Researcher: The target is a DUF5666 domain-containing protein from Burkholderiales: MMKLNSLMQTTVLAMGMAVMGSALAHGPAKAEHGGIVQVANDVGFELVAEADGATIYLTDHGLPMSSTGISGKITVLQGTQKAEAAIKAAGDNKLRADGVKIASGAKIVAVLDNVEEKTATVRFAVK

The starting nanobody is: EVQLVESGGGVVQPGRSLRLSCAASGFSLRYYYMHWVRQAPGKGLEWIGNIRLDGKAKYNPSLKSLVTISRDDSTNTLYLQMNSLRAEDTAIYYCARSLFRTTSISKFDYWGKGTLVTVSS

Structure prediction before any mutation:
Amino acid sequence: MMKLNSLMQTTVLAMGMAVMGSALAHGPAKAEHGGIVQVANDVGFELVAEADGATIYLTDHGLPMSSTGISGKITVLQGTQKAEAAIKAAGDNKLRADGVKIASGAKIVAVLDNVEEKTATVRFAVK
Amino acid sequence: EVQLVESGGGVVQPGRSLRLSCAASGFSLRYYYMHWVRQAPGKGLEWIGNIRLDGKAKYNPSLKSLVTISRDDSTNTLYLQMNSLRAEDTAIYYCARSLFRTTSISKFDYWGKGTLVTVSS
């Protein structure tokens, strides 16, 4: 659990490095949907890989937060292959990207527009 | 289609209480930040308070002892309880929505049409 190569391979406290030992807005990340959780711009993002794409769930302090108005692009690096797809709001607290395949070892970058009026870049590494 | 419809306004005597309702449609309140704002005659908009995702409210410090904000997720309705009303509480009362945590009125993306409260003898 002390490997720092990728936050997506383990649920580590990397998100709290700016405030060591603090339980501020970035308290322990918790996967509610069996995915990989990262925090950016004080917003929680849980990526769930599915057969035909990915769903990203949003939280504010652990509570489901609306995805309204958020869009972006997902980039999936799988070995030497690169795939991209649009990310769209999918109702409730969900964002959806269709048409990408995500398997073990993938490196994922989601660039999201309009997350509290800012751009958020979120990186996931699939175990 | 997003809609916010306030109700419960009217003429009320000083010292009385009044509960305003805001019926929301086209979205579920539980995923959004909901606010009450008022505008007294000849005055600017005054933020009253909001309700956060966990159902806990935050208030304008100047009003916090006089108001209570609550929501009922099963009816998708936001409430403003006002007590010990005074003539200076005469205003149009609006409910509004924001997509994120903020107290800045300029960041609210949808507004109701408002309901008039007149506090008069």
């Amino acid at each position: 659990m002390m490997k720092l190569n990728s936050l997506m391979q383990t649920t580590v406290l990397a998100m709290g490095m700016a405030v060591m030992g603090s339980a501020l807005a970035h308290g322990p990340a918790k996967a509610e949907h069996g995915g990989i959780v990262q925090v950016a711009n004080d917003v929680g993002f849980e990526l769930v890989a599915e057969a035909d794409g990915a769903t990203i769930y949003l939280t504010d302090h652990g509570l489901p937060m609306s995805s309204t108005g958020i869009s972006g692009k997902i980039t999936v690096l799988q070995g030497t292959q690169k795939a991209e797809a649009a990310i769209k709001a999918a109702g409730d607290n969900k964002l959806r990207a269709d048409g990408v395949k995500i398997a073990s070892g993938a490196k994922i970058v989601a660039v999201l527009d309009n997350v509290e009026e800012k751009t958020a870049t979120v990186r996931f590494a699939v175990k | 289609e997003v809609q916010l419809v306030e109700s419960g306004g009217g003429v009320v005597q000083p010292g009385r209480s009044l509960r305003l309702s805001c019926a929301a449609s086209g979205f579920s309140l539980r995923y959004y930040y909901m606010h009450w704002v008022r505008q007294a005659p000849g005055k600017g908009l005054e933020w009253i308070g909001n309700i956060r995702l966990d159902g806990k409210a935050k208030y304008n410090p100047s009003l916090k002892s006089l108001v209570t904000i609550s929501r009922d997720d099963s009816t998708n309705t936001l409430y403003l309880q006002m007590n010990s009303l005074r003539a200076e509480d005469t205003a149009i009362y609006y409910c509004a929505r924001s997509l994120f945590r903020t107290t800045s009125i300029s960041k609210f993306d949808y507004w109701g049409k408002g309901t008039l409260v007149t506090v008069s003898s």

Modeller: Every structure and outcome here comes from computation, not laboratory measurement.

Researcher: Numbering sequentially, binder Y31 in CDR1 rests against target P64, S66, D92 and N93, with a backbone hydrogen bond to S66. Would Y to S at position 31 strengthen binding?

Modeller: No, predicted binding weakens greatly, and no reliable pose emerges. Serine can make the same backbone bond, so the missing ring is probably responsible.

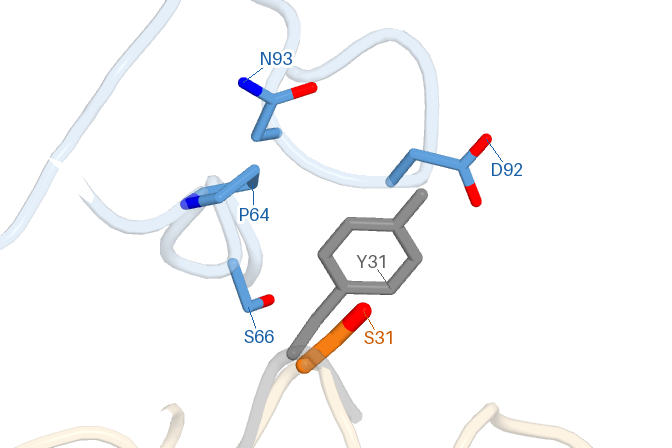
Y to S at position 31, with the old side chain gray, the new one orange, and target P64, S66, D92 and N93 blue. Only one of the repeated predictions is pictured each time, with dashes for its possible hydrogen bonds; the text follows the consensus of the predictions, so the two can differ.

Researcher: Binder F100 in CDR3 lies against target E116 and E117. Does F to S at position 100 enhance binding?

Modeller: Yes, predicted binding improves, and this mutant becomes the reference. Serine keeps both contacts and hydrogen-bonds to E117; a hydroxyl likely suits these acidic neighbours better than a hydrophobic ring. Elsewhere, binder R101 trades its bond to target H61 for one to the D42 backbone, binder L53 reaches target D60, and binder Y31 leaves target N93.

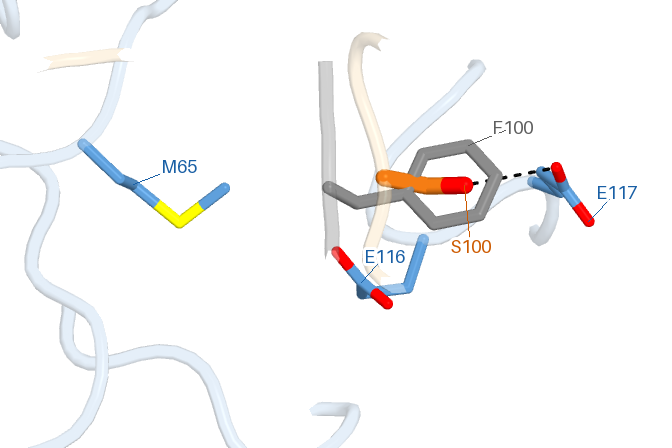
F to S at position 100, beside target M65, E116 and E117.

Researcher: Binder L53 in CDR2 touches target D60, L63 and M65. L to P at position 53: keep or toss?

Modeller: Toss; modelled binding is far worse, with no dependable placement. Proline is shorter and restricts the backbone, which the loop may not accommodate with its present neighbours.

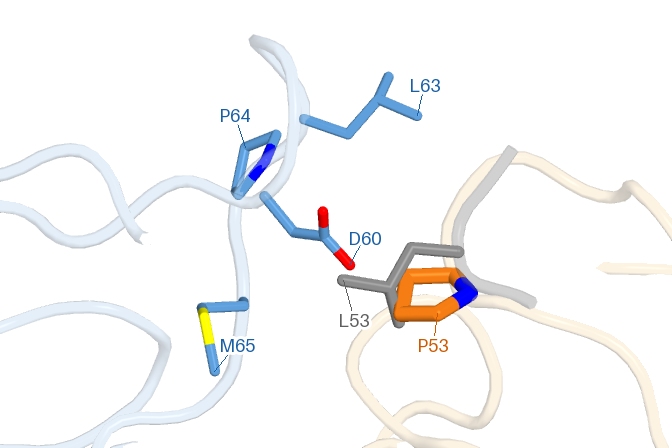
L to P at position 53, overlaid near target D60, L63 and M65.

Researcher: Binder Y32 in CDR1 contacts and hydrogen-bonds to target S66 and T68. Would Y to F at position 32 strengthen binding?

Modeller: No, predicted binding stays about the same, so the reference keeps tyrosine. Phenylalanine touches both residues without the hydrogen bonds, suggesting the hydroxyl adds little.

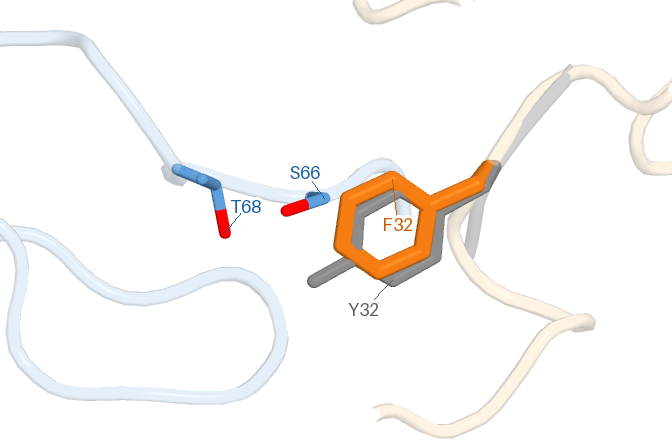
Y to F at position 32, beside target S66 and T68.

Researcher: Binder Y33 hydrogen-bonds to target D60. Does Y to T at position 33, together with Y to F at position 32 and L to P at position 53, enhance binding?

Modeller: Yes, computed binding improves, and all three join S100 in the reference. F32 still touches target S66 and T68, T33 has no steady contact, and P53 meets target D60 and M65. Binder D54 now lies against D60 and gains a backbone hydrogen bond, despite their like charges. Removing the bulky Y33 may let the proline-bearing loop settle, but no mutant isolates that substitution.

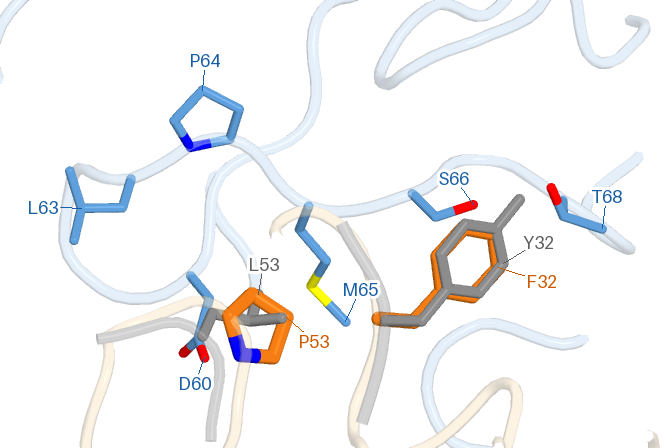
L to P at position 53 and Y to F at position 32, with target D60, M65, S66 and T68.

Researcher: Binder S100 touches target E116 and hydrogen-bonds to E117. S to G at position 100: keep or toss?

Modeller: Toss; predicted binding falls sharply, leaving the pose uncertain. Smallness alone seems insufficient: glycine lacks the hydroxyl and may loosen the loop.

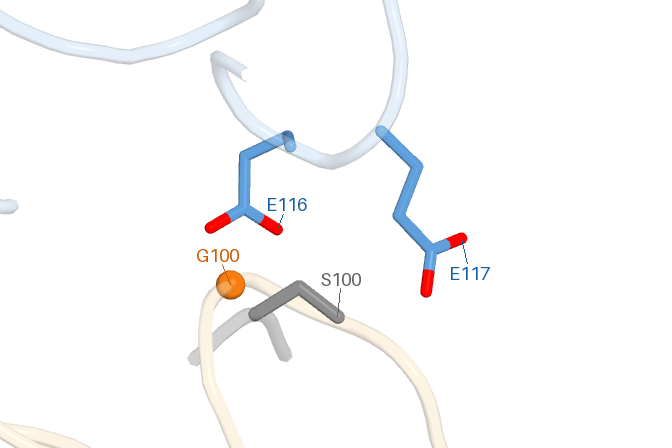
S to G at position 100, overlaid near target E116 and E117.

Researcher: Binder I105 in CDR3 has no steady target contact. Would I to P at position 105 strengthen binding?

Modeller: No, expected binding is about the same, and isoleucine stays. Proline makes no lasting contact either, which probably explains the tolerance.

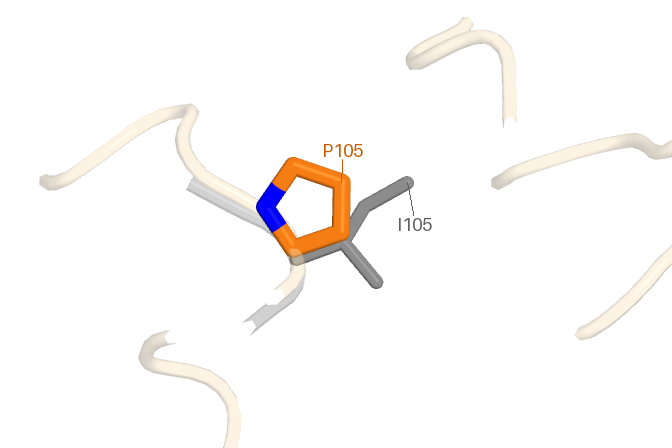
I to P at position 105, with no target residue close enough to draw.

Researcher: Binder Y31 now lies against target P64, M65, S66 and D92. Does Y to H at position 31 enhance binding?

Modeller: No, it greatly reduces predicted binding, and no convincing complex forms. The smaller, more polar ring may cover this patch poorly.

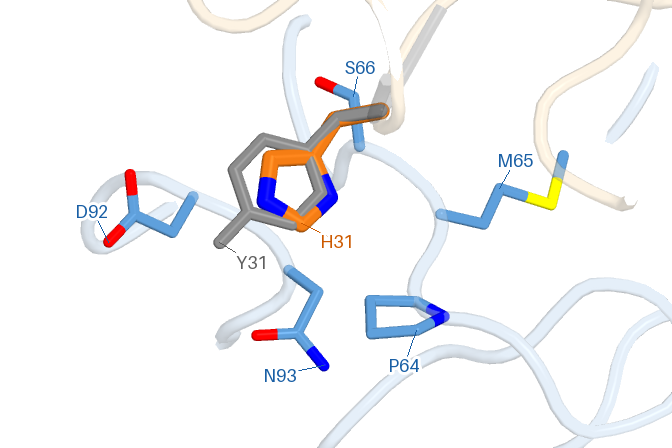
Y to H at position 31, overlaid near target P64, M65, S66 and D92.

Researcher: Binder Y31 covers that patch, P53 meets target D60 and M65, and binder D54 hydrogen-bonds to target D60 and H61. Y to M at position 31, P to K at position 53 and D to R at position 54: keep or toss?

Modeller: Toss; modelled binding is much worse, without a trustworthy pose. Losing Y31 might suffice, so the two new positive charges cannot be judged separately.

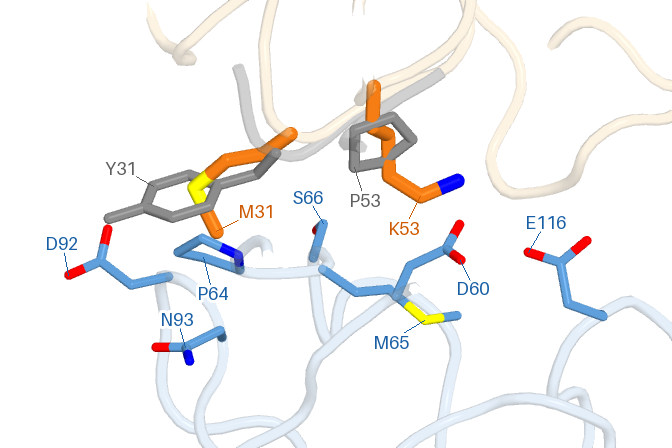
Y to M at position 31 and P to K at position 53, with target D60, P64, M65 and S66.

Researcher: Binder L29 in CDR1 has no steady contact, while P53 and S100 sit against target D60 and E117, respectively. Would L to I at position 29, P to G at position 53 and S to F at position 100 strengthen binding?

Modeller: No, predicted binding weakens greatly. I29 remains uninvolved, G53 only grazes target L63, and F100 touches target N114, E116 and E117 without serine's hydrogen bond. Binder D54 shifts from target D60 to L63, while binder R52 gains a salt bridge to D60. Both the lost hydroxyl and the rearranged CDR2 could contribute.

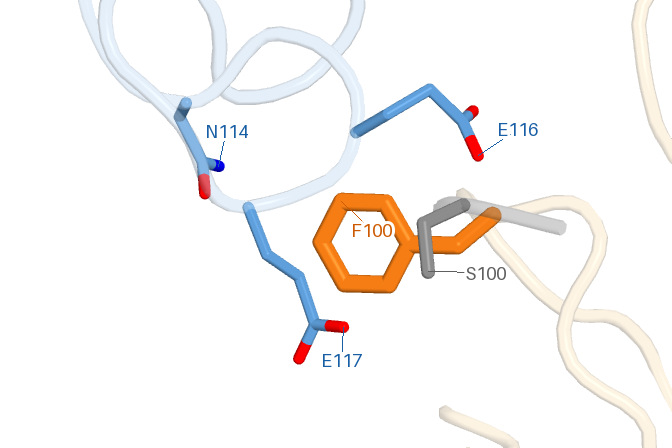
S to F at position 100, beside target N114, E116 and E117.

Researcher: Binder K107 in CDR3 forms a salt bridge with target E117. Does K to E at position 107 enhance binding?

Modeller: No, computed binding drops steeply, and the nanobody cannot be placed reliably. Reversing the charge likely turns attraction into repulsion.

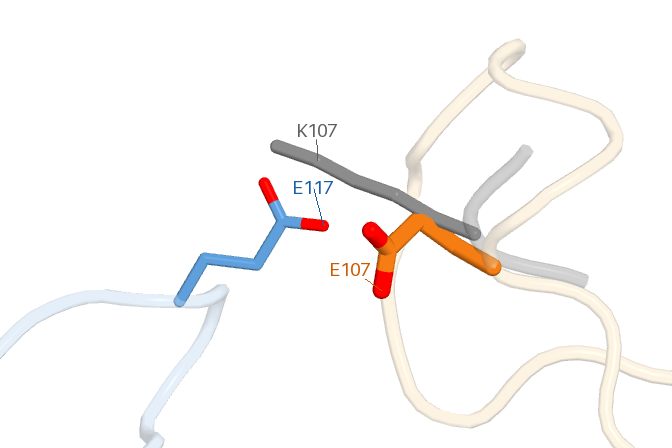
K to E at position 107, with target E117.

Researcher: Binder F32 touches target S66 and T68, while binder P53 and D54 adjoin target D60. F to Y at position 32, P to G at position 53 and D to H at position 54: keep or toss?

Modeller: Toss; predicted binding is far worse. Y32 regains its hydrogen bonds, G53 merely brushes target D60 and L63, and H54 touches target H61 and L63, bonding to the H61 backbone. Binder R52 gains salt bridges to target D60 and E116, yet these don't compensate. Since the position 32 swap was neutral earlier, the CDR2 pair is the likelier cause.

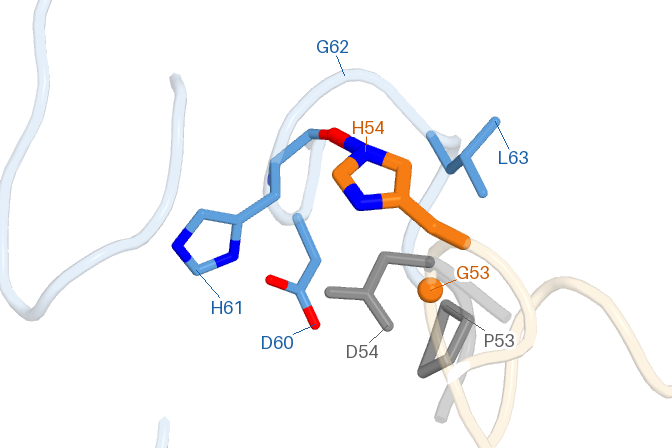
D to H at position 54 and P to G at position 53, overlaid near target D60, H61 and L63.

Researcher: Binder R101 forms salt bridges with target D42 and D60 and a backbone hydrogen bond to E116; binder Y31 and F32 both touch target S66. Would Y to V at position 31, F to L at position 32 and R to T at position 101 strengthen binding?

Modeller: No, expected binding is much weaker, with no clear pose. Two rings and a positive charge disappear together, and any of those losses could matter.

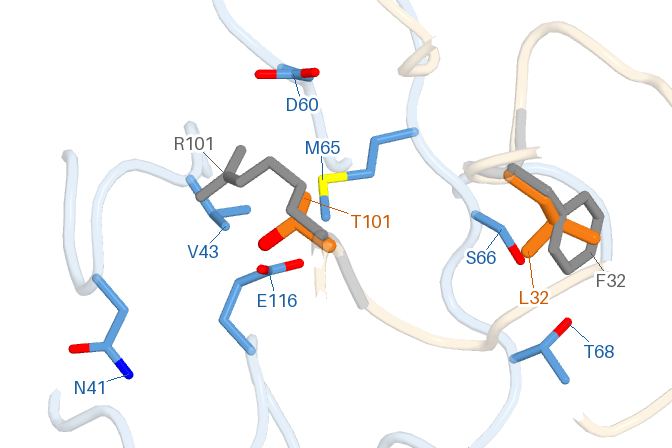
R to T at position 101 and F to L at position 32, overlaid near target D60, S66, T68 and E116.

Researcher: Binder R52 only skims target D60, and those CDR1 rings lie around target S66. Does combining Y to D at position 31, F to H at position 32 and R to Y at position 52 enhance binding?

Modeller: No, it sharply reduces modelled binding, and the arrangement is unresolved. Aspartate sacrifices the Y31 ring and may repel target D92, though its share is unknown.

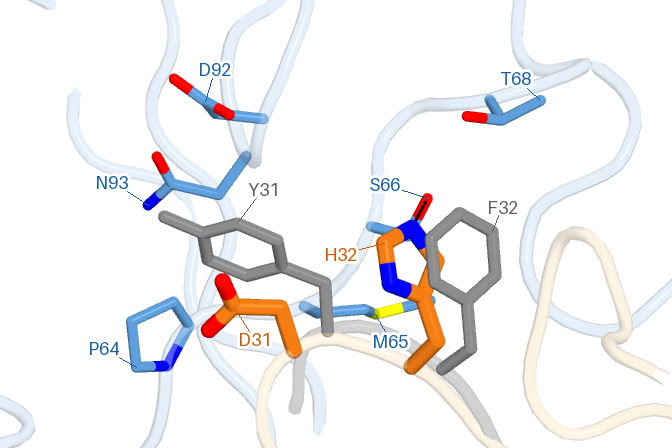
Y to D at position 31 and F to H at position 32, with target P64, S66, T68 and D92.

Researcher: Binder D54 bonds to target D60 and H61, while binder R101 and K107 supply the salt bridges. D to W at position 54, R to H at position 101 and K to H at position 107: keep or toss?

Modeller: Toss; predicted binding worsens greatly, with no credible pose. Mostly neutral histidines probably replace those charges poorly, and tryptophan may crowd CDR2, but the effects are inseparable.

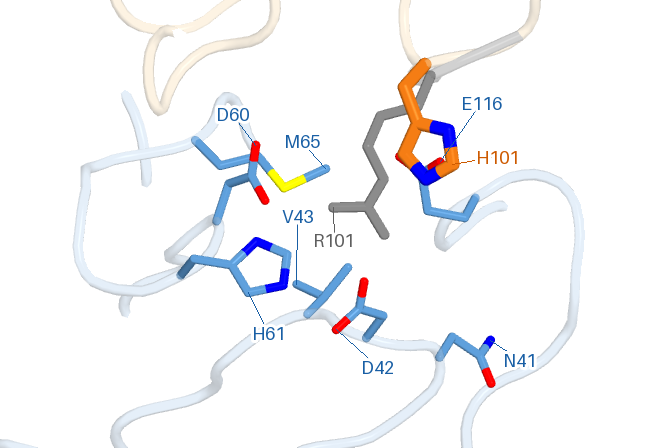
R to H at position 101, overlaid near target D42, D60 and E116.

Researcher: Binder T102 in CDR3 makes glancing contact with target E117. Would T to R at position 102 strengthen binding?

Modeller: No, computed binding is far weaker, and no settled pose appears. The contacts don't explain this, since a positive charge looks suitable near glutamate.

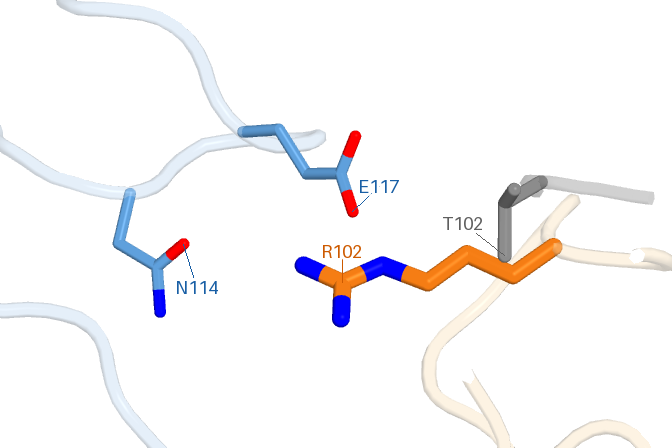
T to R at position 102, with target N114 and E117.

Researcher: Which design comes out best?

Modeller: The reference carrying F32, T33, P53 and S100. It is predicted to bind far better than the start, with moderate confidence in its interface: EVQLVESGGGVVQPGRSLRLSCAASGFSLRYFTMHWVRQAPGKGLEWIGNIRPDGKAKYNPSLKSLVTISRDDSTNTLYLQMNSLRAEDTAIYYCARSLSRTTSISKFDYWGKGTLVTVSS

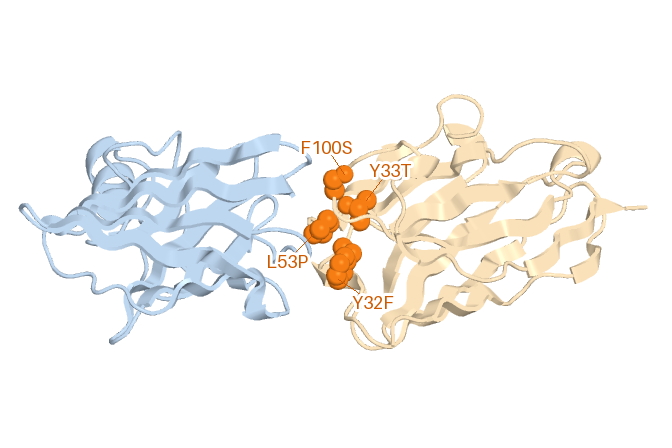
The final complex, with the target pale blue, the binder pale orange and the substituted side chains as orange spheres.

Researcher: What does this target want from a binder?

Modeller: The predictions favor aromatic rings along the target's P64 to T68 loop: tyrosine at binder position 31, and phenylalanine or tyrosine at 32. Binder L99 also touches T68, but is untested. Against target D42, D60, E116 and E117, they favor a small hydrogen-bond donor at binder position 100 and positive charges at 107 and probably 101, which never changes alone. Near target D60, they favor binder P53 and D54, with proline succeeding only alongside F32 and T33.

They disfavor smaller replacements for Y31, glycine or phenylalanine at 100, a negative charge at 107, and arginine at 102, however inviting the nearby acid looks.